Mutating a nanobody against a PqqD family protein

An aspartate on an alanine-rich helix was the landmark of this site, a negative charge amid small, nonpolar side chains. The target was a PqqD family protein from Pseudomonadota, possibly a single domain of it, and the binder was a nanobody. All structures and binding effects here were computed, so however believable they look, none is a measurement.

Target sequence: MQYRPNEPDVVSEILDGEAVVIHLQSGTYYSLRDAALDVWQGLAAGWTADDIAACLADDAGVARESVAEPVADFVAQLVAEELVVPYATAGRDAARPFAPRGVFAAPQLQKFTDMQEMLLIDPIHEVTEAGWPIKNPKAE

Starting nanobody: QVQLVESGGGLVRTGGSLRLSCAASGSIPGRYLMKWYRQAPGLQREWIATITAKGVVLYASSVEGRFTGSRENEETVYLYLNNLEPEDTAVYYCEVMLFGSNESYWGQGTQVTVSS

The predicted pose of the binder on its target:
């Protein structure tokens, strides 16, 4: 089964190693970095979760089995948030849609109710807004 | 507190089929995924399938095409095991995994034994 971004209801823009994804119907914002960004780009290029997982595992030099489940769980979360939809017709770009990272960590879906909350949270560190400097879009 | 109960395991011959079920009871806090795993004696637990609230299923490559997951309702999922082989002998577990926190609740497991 293939999945693709839920356009036009979902829009995204990639900047500085992060996809900012917006669901226009719910008004919800999402931040995707690292493996989450790679999976997002892979799905947008028509790659299956299995193909993406295999590619990420090869890049990191780890067993495919250790990557397949976290990737599948992340895709399931994207589906549940209506950020991606089933794509009935097979077809994909042959060229890989993301650069090798050399490491793998489970992709994370970081959700915000508005843009101000998103800017207050450091996407690299899953800490509270109260005491942690964010990786600040303003600094870039 | 969330309780998970798997059932439908048993003894079956090679080539046979079984339907496993997992029923959740109690209040599940927030949004969640339901997942199937198995663990054969002396092996690490193996992920089998992840099932969304809307019944979308993602499978491990090792079982795709032979096993089918489905969701009956918010609290109950199935795993259909087809064309069973002795290598499928394991305890099969259900997990509820919460979004965001990745906190988990586990069932006790149900034994599947496939004879030659």
């Amino acid at each position: 089964m293939q999945y693709r971004p839920n356009e036009p209801d979902v829009v995204s823009e990639i900047l500085d190693g992060e996809a900012v994804v917006i669901h226009l119907q719910s008004g919800t914002y999402y931040s995707l970095r690292d493996a989450a960004l790679d999976v997002w780009q892979g799905l947008a290029a028509g790659w299956t979760a299995d193909d993406i997982a295999a590619c990420l595992a090869d890049d990191a030099g780890v067993a495919r089995e250790s990557v397949a489940e976290p990737v599948a769980d992340f895709v399931a979360q994207l589906v549940a948030e209506e950020l991606v939809v089933p794509y009935a017709t097979a077809g994909r770009d042959a060229a890989r849609p993301f650069a090798p990272r050399g490491v793998f960590a489970a992709p994370q879906l970081q959700k915000f109710t508005d843009m101000q909350e998103m800017l207050l949270i450091d996407p690299i560190h899953e800490v509270t807004e109260a005491g942690w400097p964010i990786k600040n879009p303003k600094a870039e | 507190q969330v309780q998970l109960v798997e059932s439908g395991g048993g003894l079956v011959r090679t080539g046979g089929s079984l339907r496993l079920s997992c029923a959740a009871s109690g209040s599940i806090p927030g949004r969640y995924l339901m997942k199937w795993y198995r663990q054969a004696p002396g092996l690490q637990r193996e992920w089998i399938a992840t099932i969304t609230a809307k019944g979308v299923v993602l499978y491990a490559s090792s079982v795709e095409g032979r096993f089918t997951g489905s969701r009956e309702n918010e609290e109950t999922v199935y795993l259909y095991l087809n064309n069973l082989e002795p290598e499928d002998t394991a305890v099969y577990y259900c997990e509820v995994m919460l979004f965001g926190s990745n906190e988990s609740y586990w069932g006790q497991g149900t034994q599947v034994t496939v004879s030659s």

Numbering is sequential along each chain, with no antibody scheme. The aspartate was the target's Asp73, on a helix that also carried Glu69, Ala72, Ala76, Gln77, Ala80 and Glu81. Each variant was made from the best design so far and compared with it, and all mutations were in the nanobody.

1. Val56Gln changed a CDR2 residue that rested against the target's Tyr3 and Val79. The variant was predicted to bind worse. It could not be placed reliably, but a polar amide probably suited this hydrophobic patch poorly.

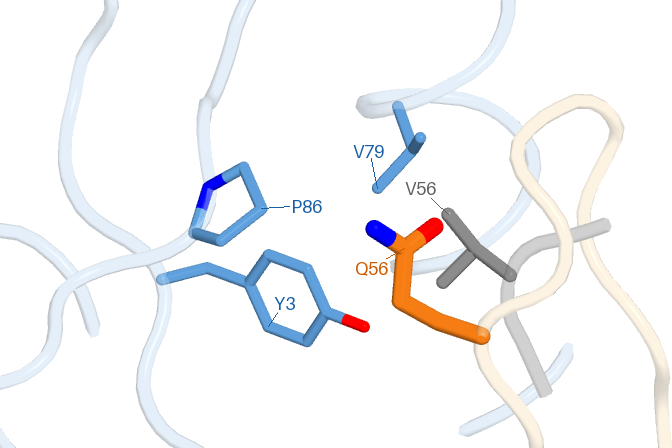
Val56Gln near the target's Tyr3, Val79 and Pro86, with the old side chain gray, the new one orange and target residues blue. The close-ups each come from a single predicted structure, whose polar contacts are dashed; only those that persist from model to model count as bonds in the text.

2. Lys35Thr replaced a CDR1 lysine that formed salt bridges with the target's Glu69 and Asp73. The predicted effect was negative, and the binding position was uncertain. A short, neutral threonine presumably could not pair with the two acids.

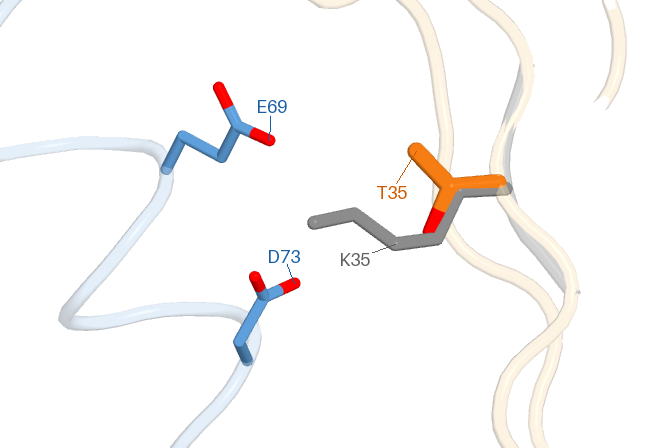
Lys35Thr laid onto the earlier pose, with the target's Glu69 and Asp73.

3. Val56Leu/Leu58Thr altered two CDR2 residues, the valine on the target's Tyr3 and Val79 and the leucine on its Ala72, Val75 and Ala76. The pair came out behind in the prediction, without a dependable pose. Crowding at 56 or lost hydrophobic surface at 58 could have been responsible.

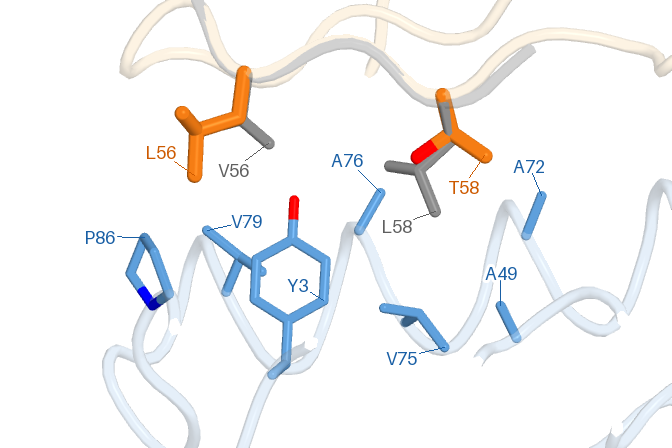
Val56Leu/Leu58Thr with the target's Tyr3, Ala72, Val75, Ala76 and Val79.

4. Arg31Ile removed a CDR1 arginine that lay against the target's Ala80, hydrogen-bonded to its backbone and paired with Glu81, while sitting near the like-charged Lys111. This was expected to reduce affinity. No trustworthy pose emerged; a branched hydrocarbon may have been a poor match for this polar edge.

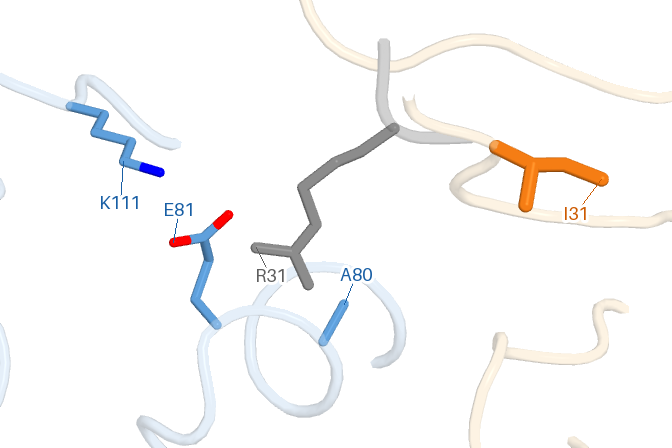
Arg31Ile with the target's Ala80, Glu81 and Lys111.

5. Leu58Ile swapped the leucine on the target's Ala72, Val75 and Ala76 for its isomer. Predicted affinity was essentially unchanged, and the starting design stayed. Isoleucine touched the same residues, suggesting that either shape could cover the patch.

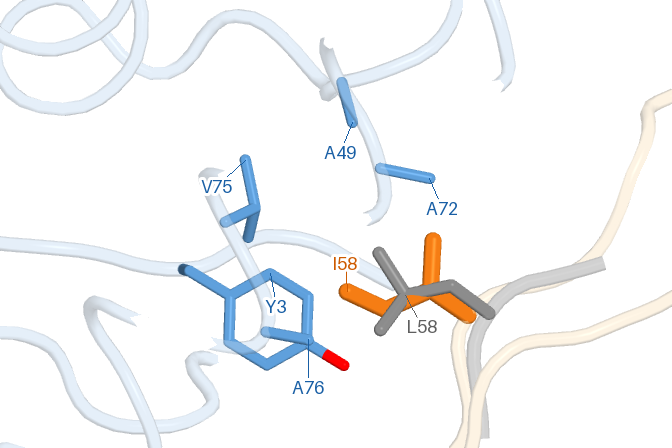
Leu58Ile with the target's Ala72, Val75 and Ala76.

6. Arg31Asn/Met97Trp changed the arginine beside the target's Ala80 and Glu81, along with a CDR3 methionine lying on its Asp73. The variant was predicted to bind far better and became the best design so far. Trp97 covered both Asp73 and Gln77, Asn31 only grazed Glu81, and the nanobody's Leu33 lost contact with Asp73. The broad indole ring may have filled the interface better, and losing the arginine may have eased repulsion from the target's Lys111, but neither mutation was tested alone.

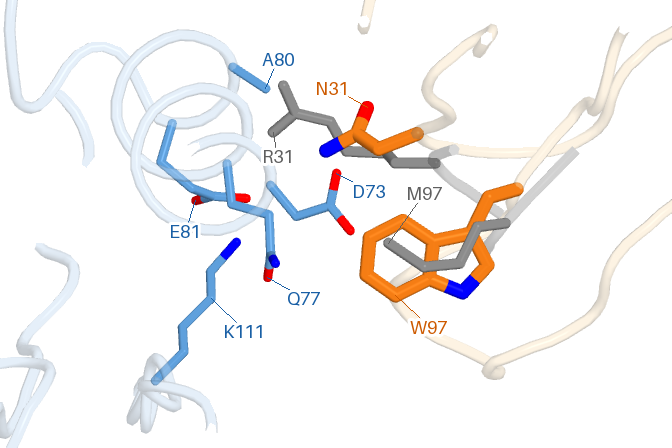
Arg31Asn/Met97Trp with the target's Asp73, Gln77, Ala80, Glu81 and Lys111.

7. Leu33Gly removed the CDR1 side chain resting on the target's Ala76. The predicted effect was strongly negative. Glycine made no lasting contact, and the nanobody also lost the hydrogen bond from Thr50 to Asp73 and the packing of Val56 on Val79 and Leu58 on Ala76. Its Lys54 and Phe99 gained contacts with Val79 and Ala76, respectively, so the interface seemed to shift around the gap.

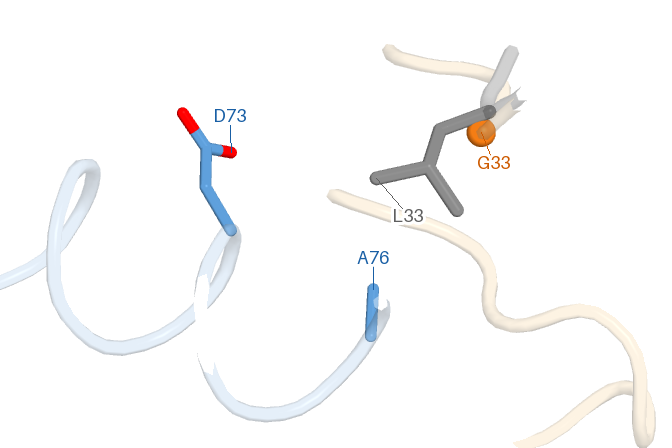
Leu33Gly with the target's Asp73 and Ala76.

8. Leu58Arg put a charge in place of the leucine, which now touched the target's Tyr3 as well as Ala72, Val75 and Ala76. It came out far behind in the prediction. The nanobody adopted a different pose, with Arg58 against the target's Leu24 and Gly27 and hydrogen-bonded to Tyr29. The original hydrophobic patch probably could not accommodate a buried charge.

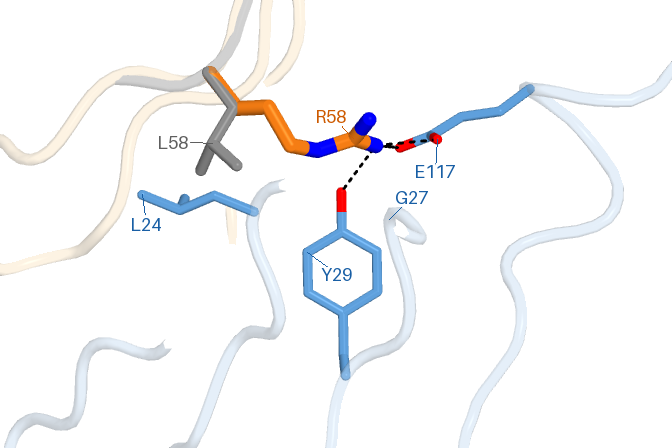
Leu58Arg with the old binder laid onto the new pose, near the target's Leu24, Gly27 and Tyr29.

9. Leu58Val shortened that leucine on the target's Tyr3, Ala72, Val75 and Ala76 by one carbon. This was expected to reduce affinity sharply, and the pose was unresolved. Since isoleucine had been tolerated in the starting design, valine may simply have lacked the reach.

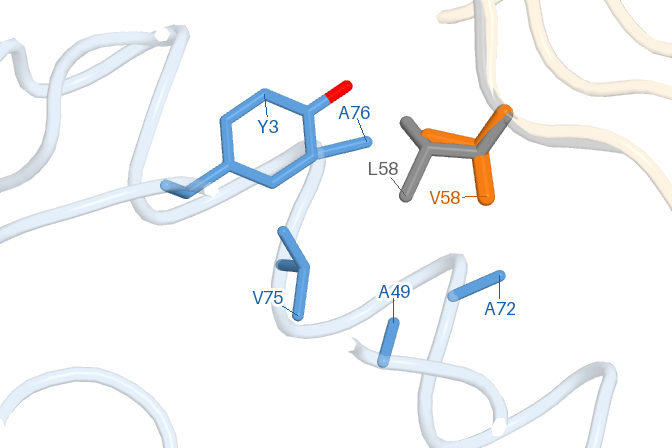
Leu58Val laid onto the earlier pose, with the target's Tyr3, Ala72, Val75 and Ala76.

10. Leu33Asn/Thr52Ser changed two residues on the target's Ala76; the CDR2 threonine also touched Val79. The variant was predicted to bind much worse and had no reliable placement. Both mutations took away nonpolar surface, which the alanine's methyl group likely needed as a partner.

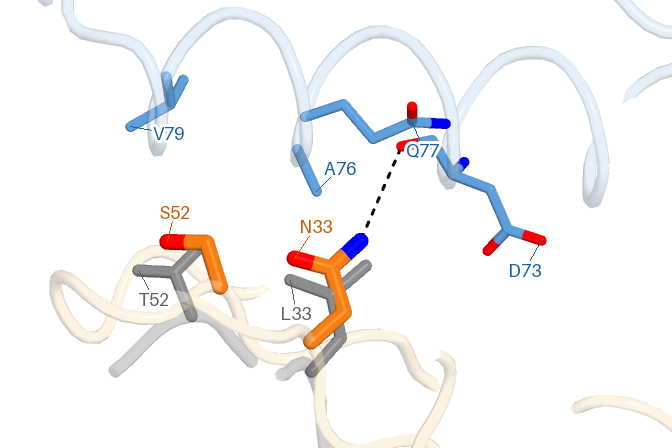
Leu33Asn/Thr52Ser with the target's Asp73, Ala76, Gln77 and Val79.

11. Leu33Arg/Thr50Arg replaced the leucine on the target's Ala76 and the CDR2 threonine hydrogen-bonded to its Asp73. The predicted effect was large and negative, with the pose left in doubt. Although positive charges might seem to suit an acidic helix, two arginines were probably too bulky for such close quarters.

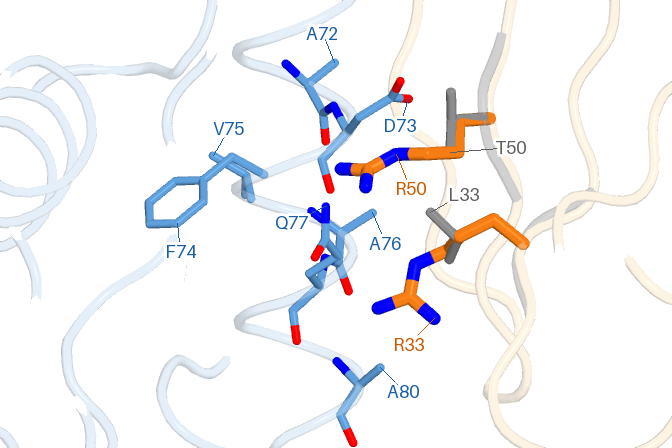
Leu33Arg/Thr50Arg laid onto the earlier pose, with the target's Ala72, Asp73 and Ala76.

12. Lys54Trp exchanged a CDR2 lysine that formed a salt bridge with Glu82, in a loop of the target. The variant came out well behind in the prediction. Tryptophan only brushed Glu82. The large ring may have fitted this edge poorly, though the contacts did not establish a cause.

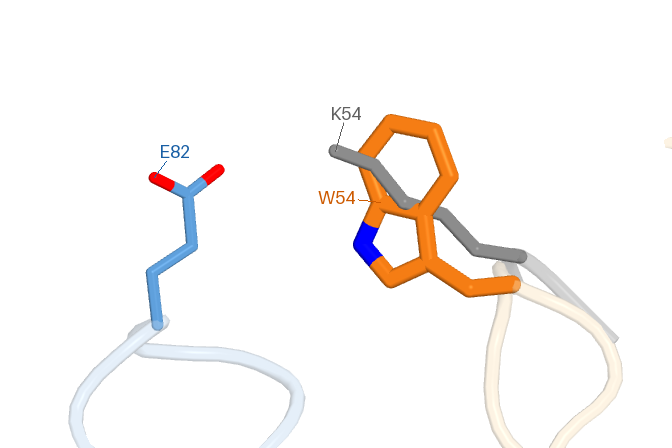
Lys54Trp with the target's Glu82.

13. Lys35Tyr/Thr52Ile changed the lysine bridging the target's Glu69 and Asp73 and the threonine on its Ala76 and Val79. Together they were expected to reduce affinity greatly, and no convincing pose was found. Losing the charge at 35 was a likely contributor, as with Lys35Thr, but the isoleucine's share was unknown.

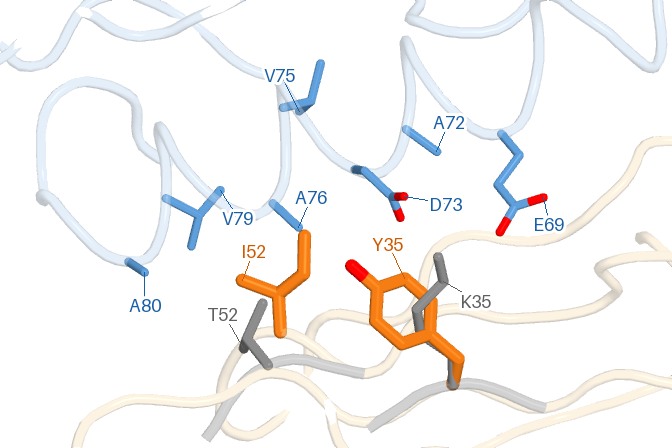
Lys35Tyr/Thr52Ile laid onto the earlier pose, with the target's Glu69, Asp73, Ala76 and Val79.

14. Leu33Lys/Val56Ala altered the leucine on the target's Ala76 and the valine on its Tyr3 and Val79. This variant was predicted to bind far worse, again with an uncertain pose. Placing a charge over an alanine and trimming a hydrophobic contact could each have been costly.

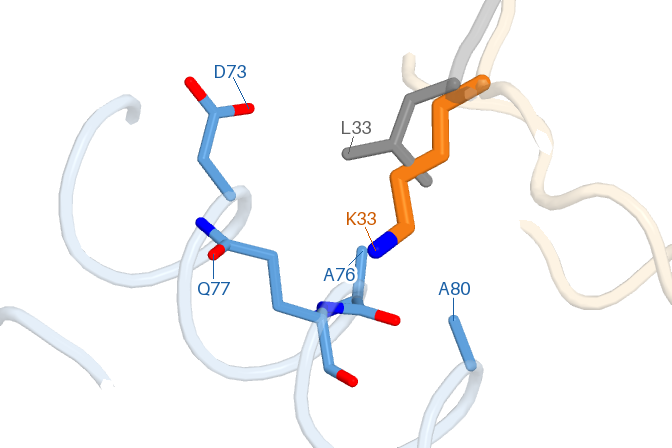
Leu33Lys laid onto the earlier pose, with the target's Asp73, Ala76, Gln77 and Ala80.

15. Phe99Tyr added a hydroxyl to the CDR3 ring lying on the target's Gln77 and Ala80. It was expected to enhance affinity and was carried forward. Tyrosine kept both contacts and added a hydrogen bond to Glu81, the likely source of the gain.

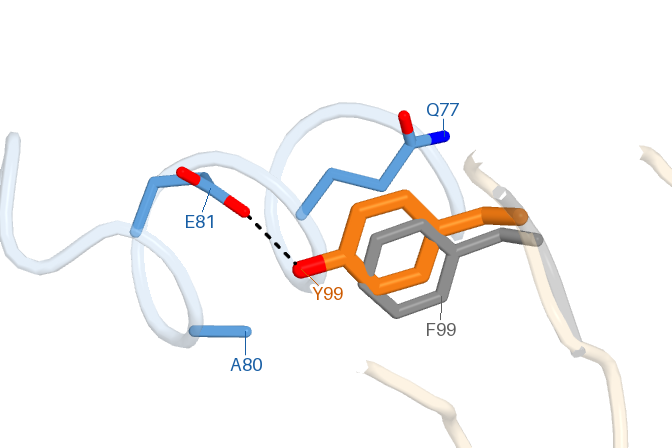
Phe99Tyr with the target's Gln77, Ala80 and Glu81.

16. Tyr59Phe removed the hydroxyl from a CDR2 residue that scarcely reached the target's Asp50. It came out about level in the prediction and was not kept. Phenylalanine was just as peripheral, so the hydroxyl apparently mattered little, although the nanobody's Lys35 gained packing against Asp73.

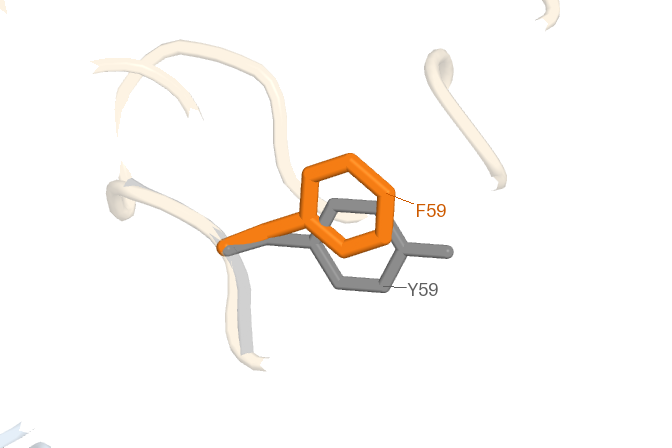
Tyr59Phe, with no target residue close enough to be drawn.

17. Leu58Met/Tyr99Leu changed the leucine on the target's Ala72, Val75 and Ala76 and the tyrosine engaging its Gln77, Ala80 and Glu81. The predicted effect was negative. Met58 reached Tyr3 but left Ala76, and Leu99 kept only Gln77. The nanobody's Thr52 also came off Val79, and its Trp97 off Gln77. Thinner coverage of the helix and the lost hydrogen bond were plausible causes, with neither mutation isolated.

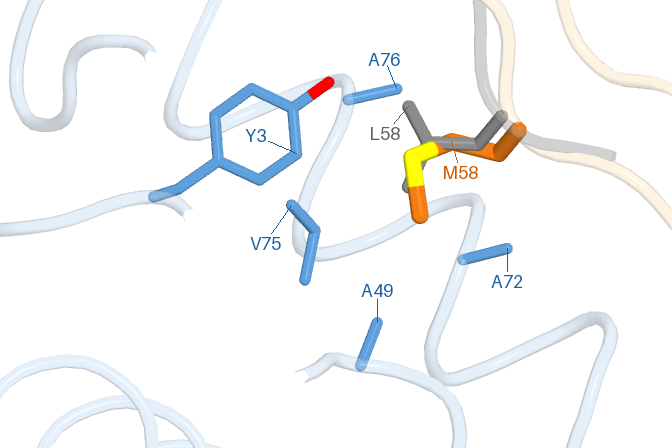
Leu58Met with the target's Tyr3, Ala72, Val75 and Ala76.

18. Lys54Glu/Gly100Leu reversed the charge paired with the target's Glu82 and added a side chain to a CDR3 glycine that had no lasting contact. The variant came out ahead in the prediction and was kept. Leu100 packed against the target's Lys111, while the nanobody's Tyr99 gained packing on Glu81 and its Lys35 on Asp73. Glu54 sat near the like-charged Glu82, so the added packing may have outweighed some repulsion, but the mutations were not separated. Evidently the salt bridge at 54 was dispensable here, so its loss alone may not explain Lys54Trp.

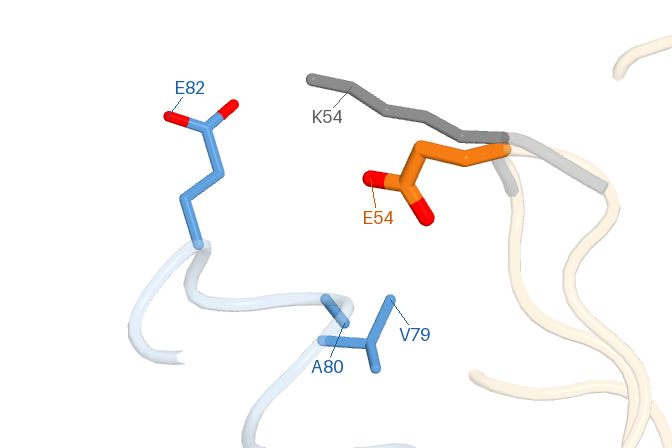
Lys54Glu with the target's Val79, Ala80 and Glu82.

The best design overall was therefore Arg31Asn/Lys54Glu/Met97Trp/Phe99Tyr/Gly100Leu. It was predicted to bind far better than the starting nanobody, with a confidently modelled interface.

Final nanobody: QVQLVESGGGLVRTGGSLRLSCAASGSIPGNYLMKWYRQAPGLQREWIATITAEGVVLYASSVEGRFTGSRENEETVYLYLNNLEPEDTAVYYCEVWLYLSNESYWGQGTQVTVSS

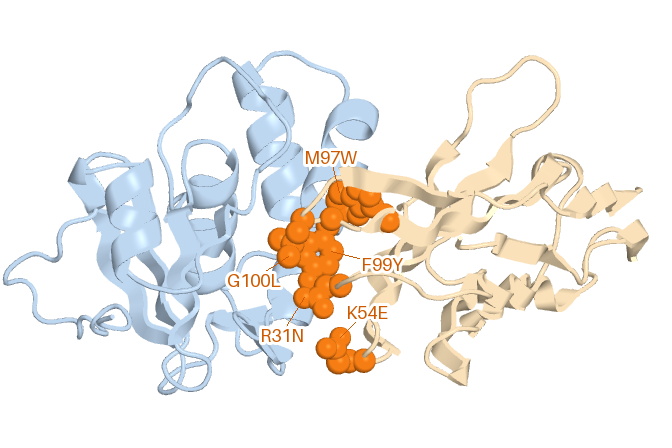
The final complex, with the target pale blue, the nanobody pale orange and side chains that differ from the start as orange spheres.

For this target, the predictions favored close nonpolar cover over the helix, with polar partners placed at its acids. On the nanobody, that meant Leu33 and Thr52 over the target's Ala76, Val56 against Tyr3 and Val79, and leucine or isoleucine at 58 over Ala72, Val75 and Ala76. A positive Lys35 bridged the target's Glu69 and Asp73, supported by hydrogen bonds from Tyr37 and Thr50. The framework's Trp47 covered the target's Ala68, Glu69 and Ala72, although it and Tyr37 were never varied.

In CDR3, the predictions favored tyrosine at 99, whose ring and hydroxyl together served the target's Gln77, Ala80 and Glu81. Tryptophan at 97 and leucine at 100 added packing, but each arrived with a second mutation, so their individual value remained uncertain. The predictions argued against shrinking the hydrophobic residues at 33 and 58, placing polar or charged groups at 33, 56 or 58, removing the charge at 35, and putting a bulky aromatic at 54.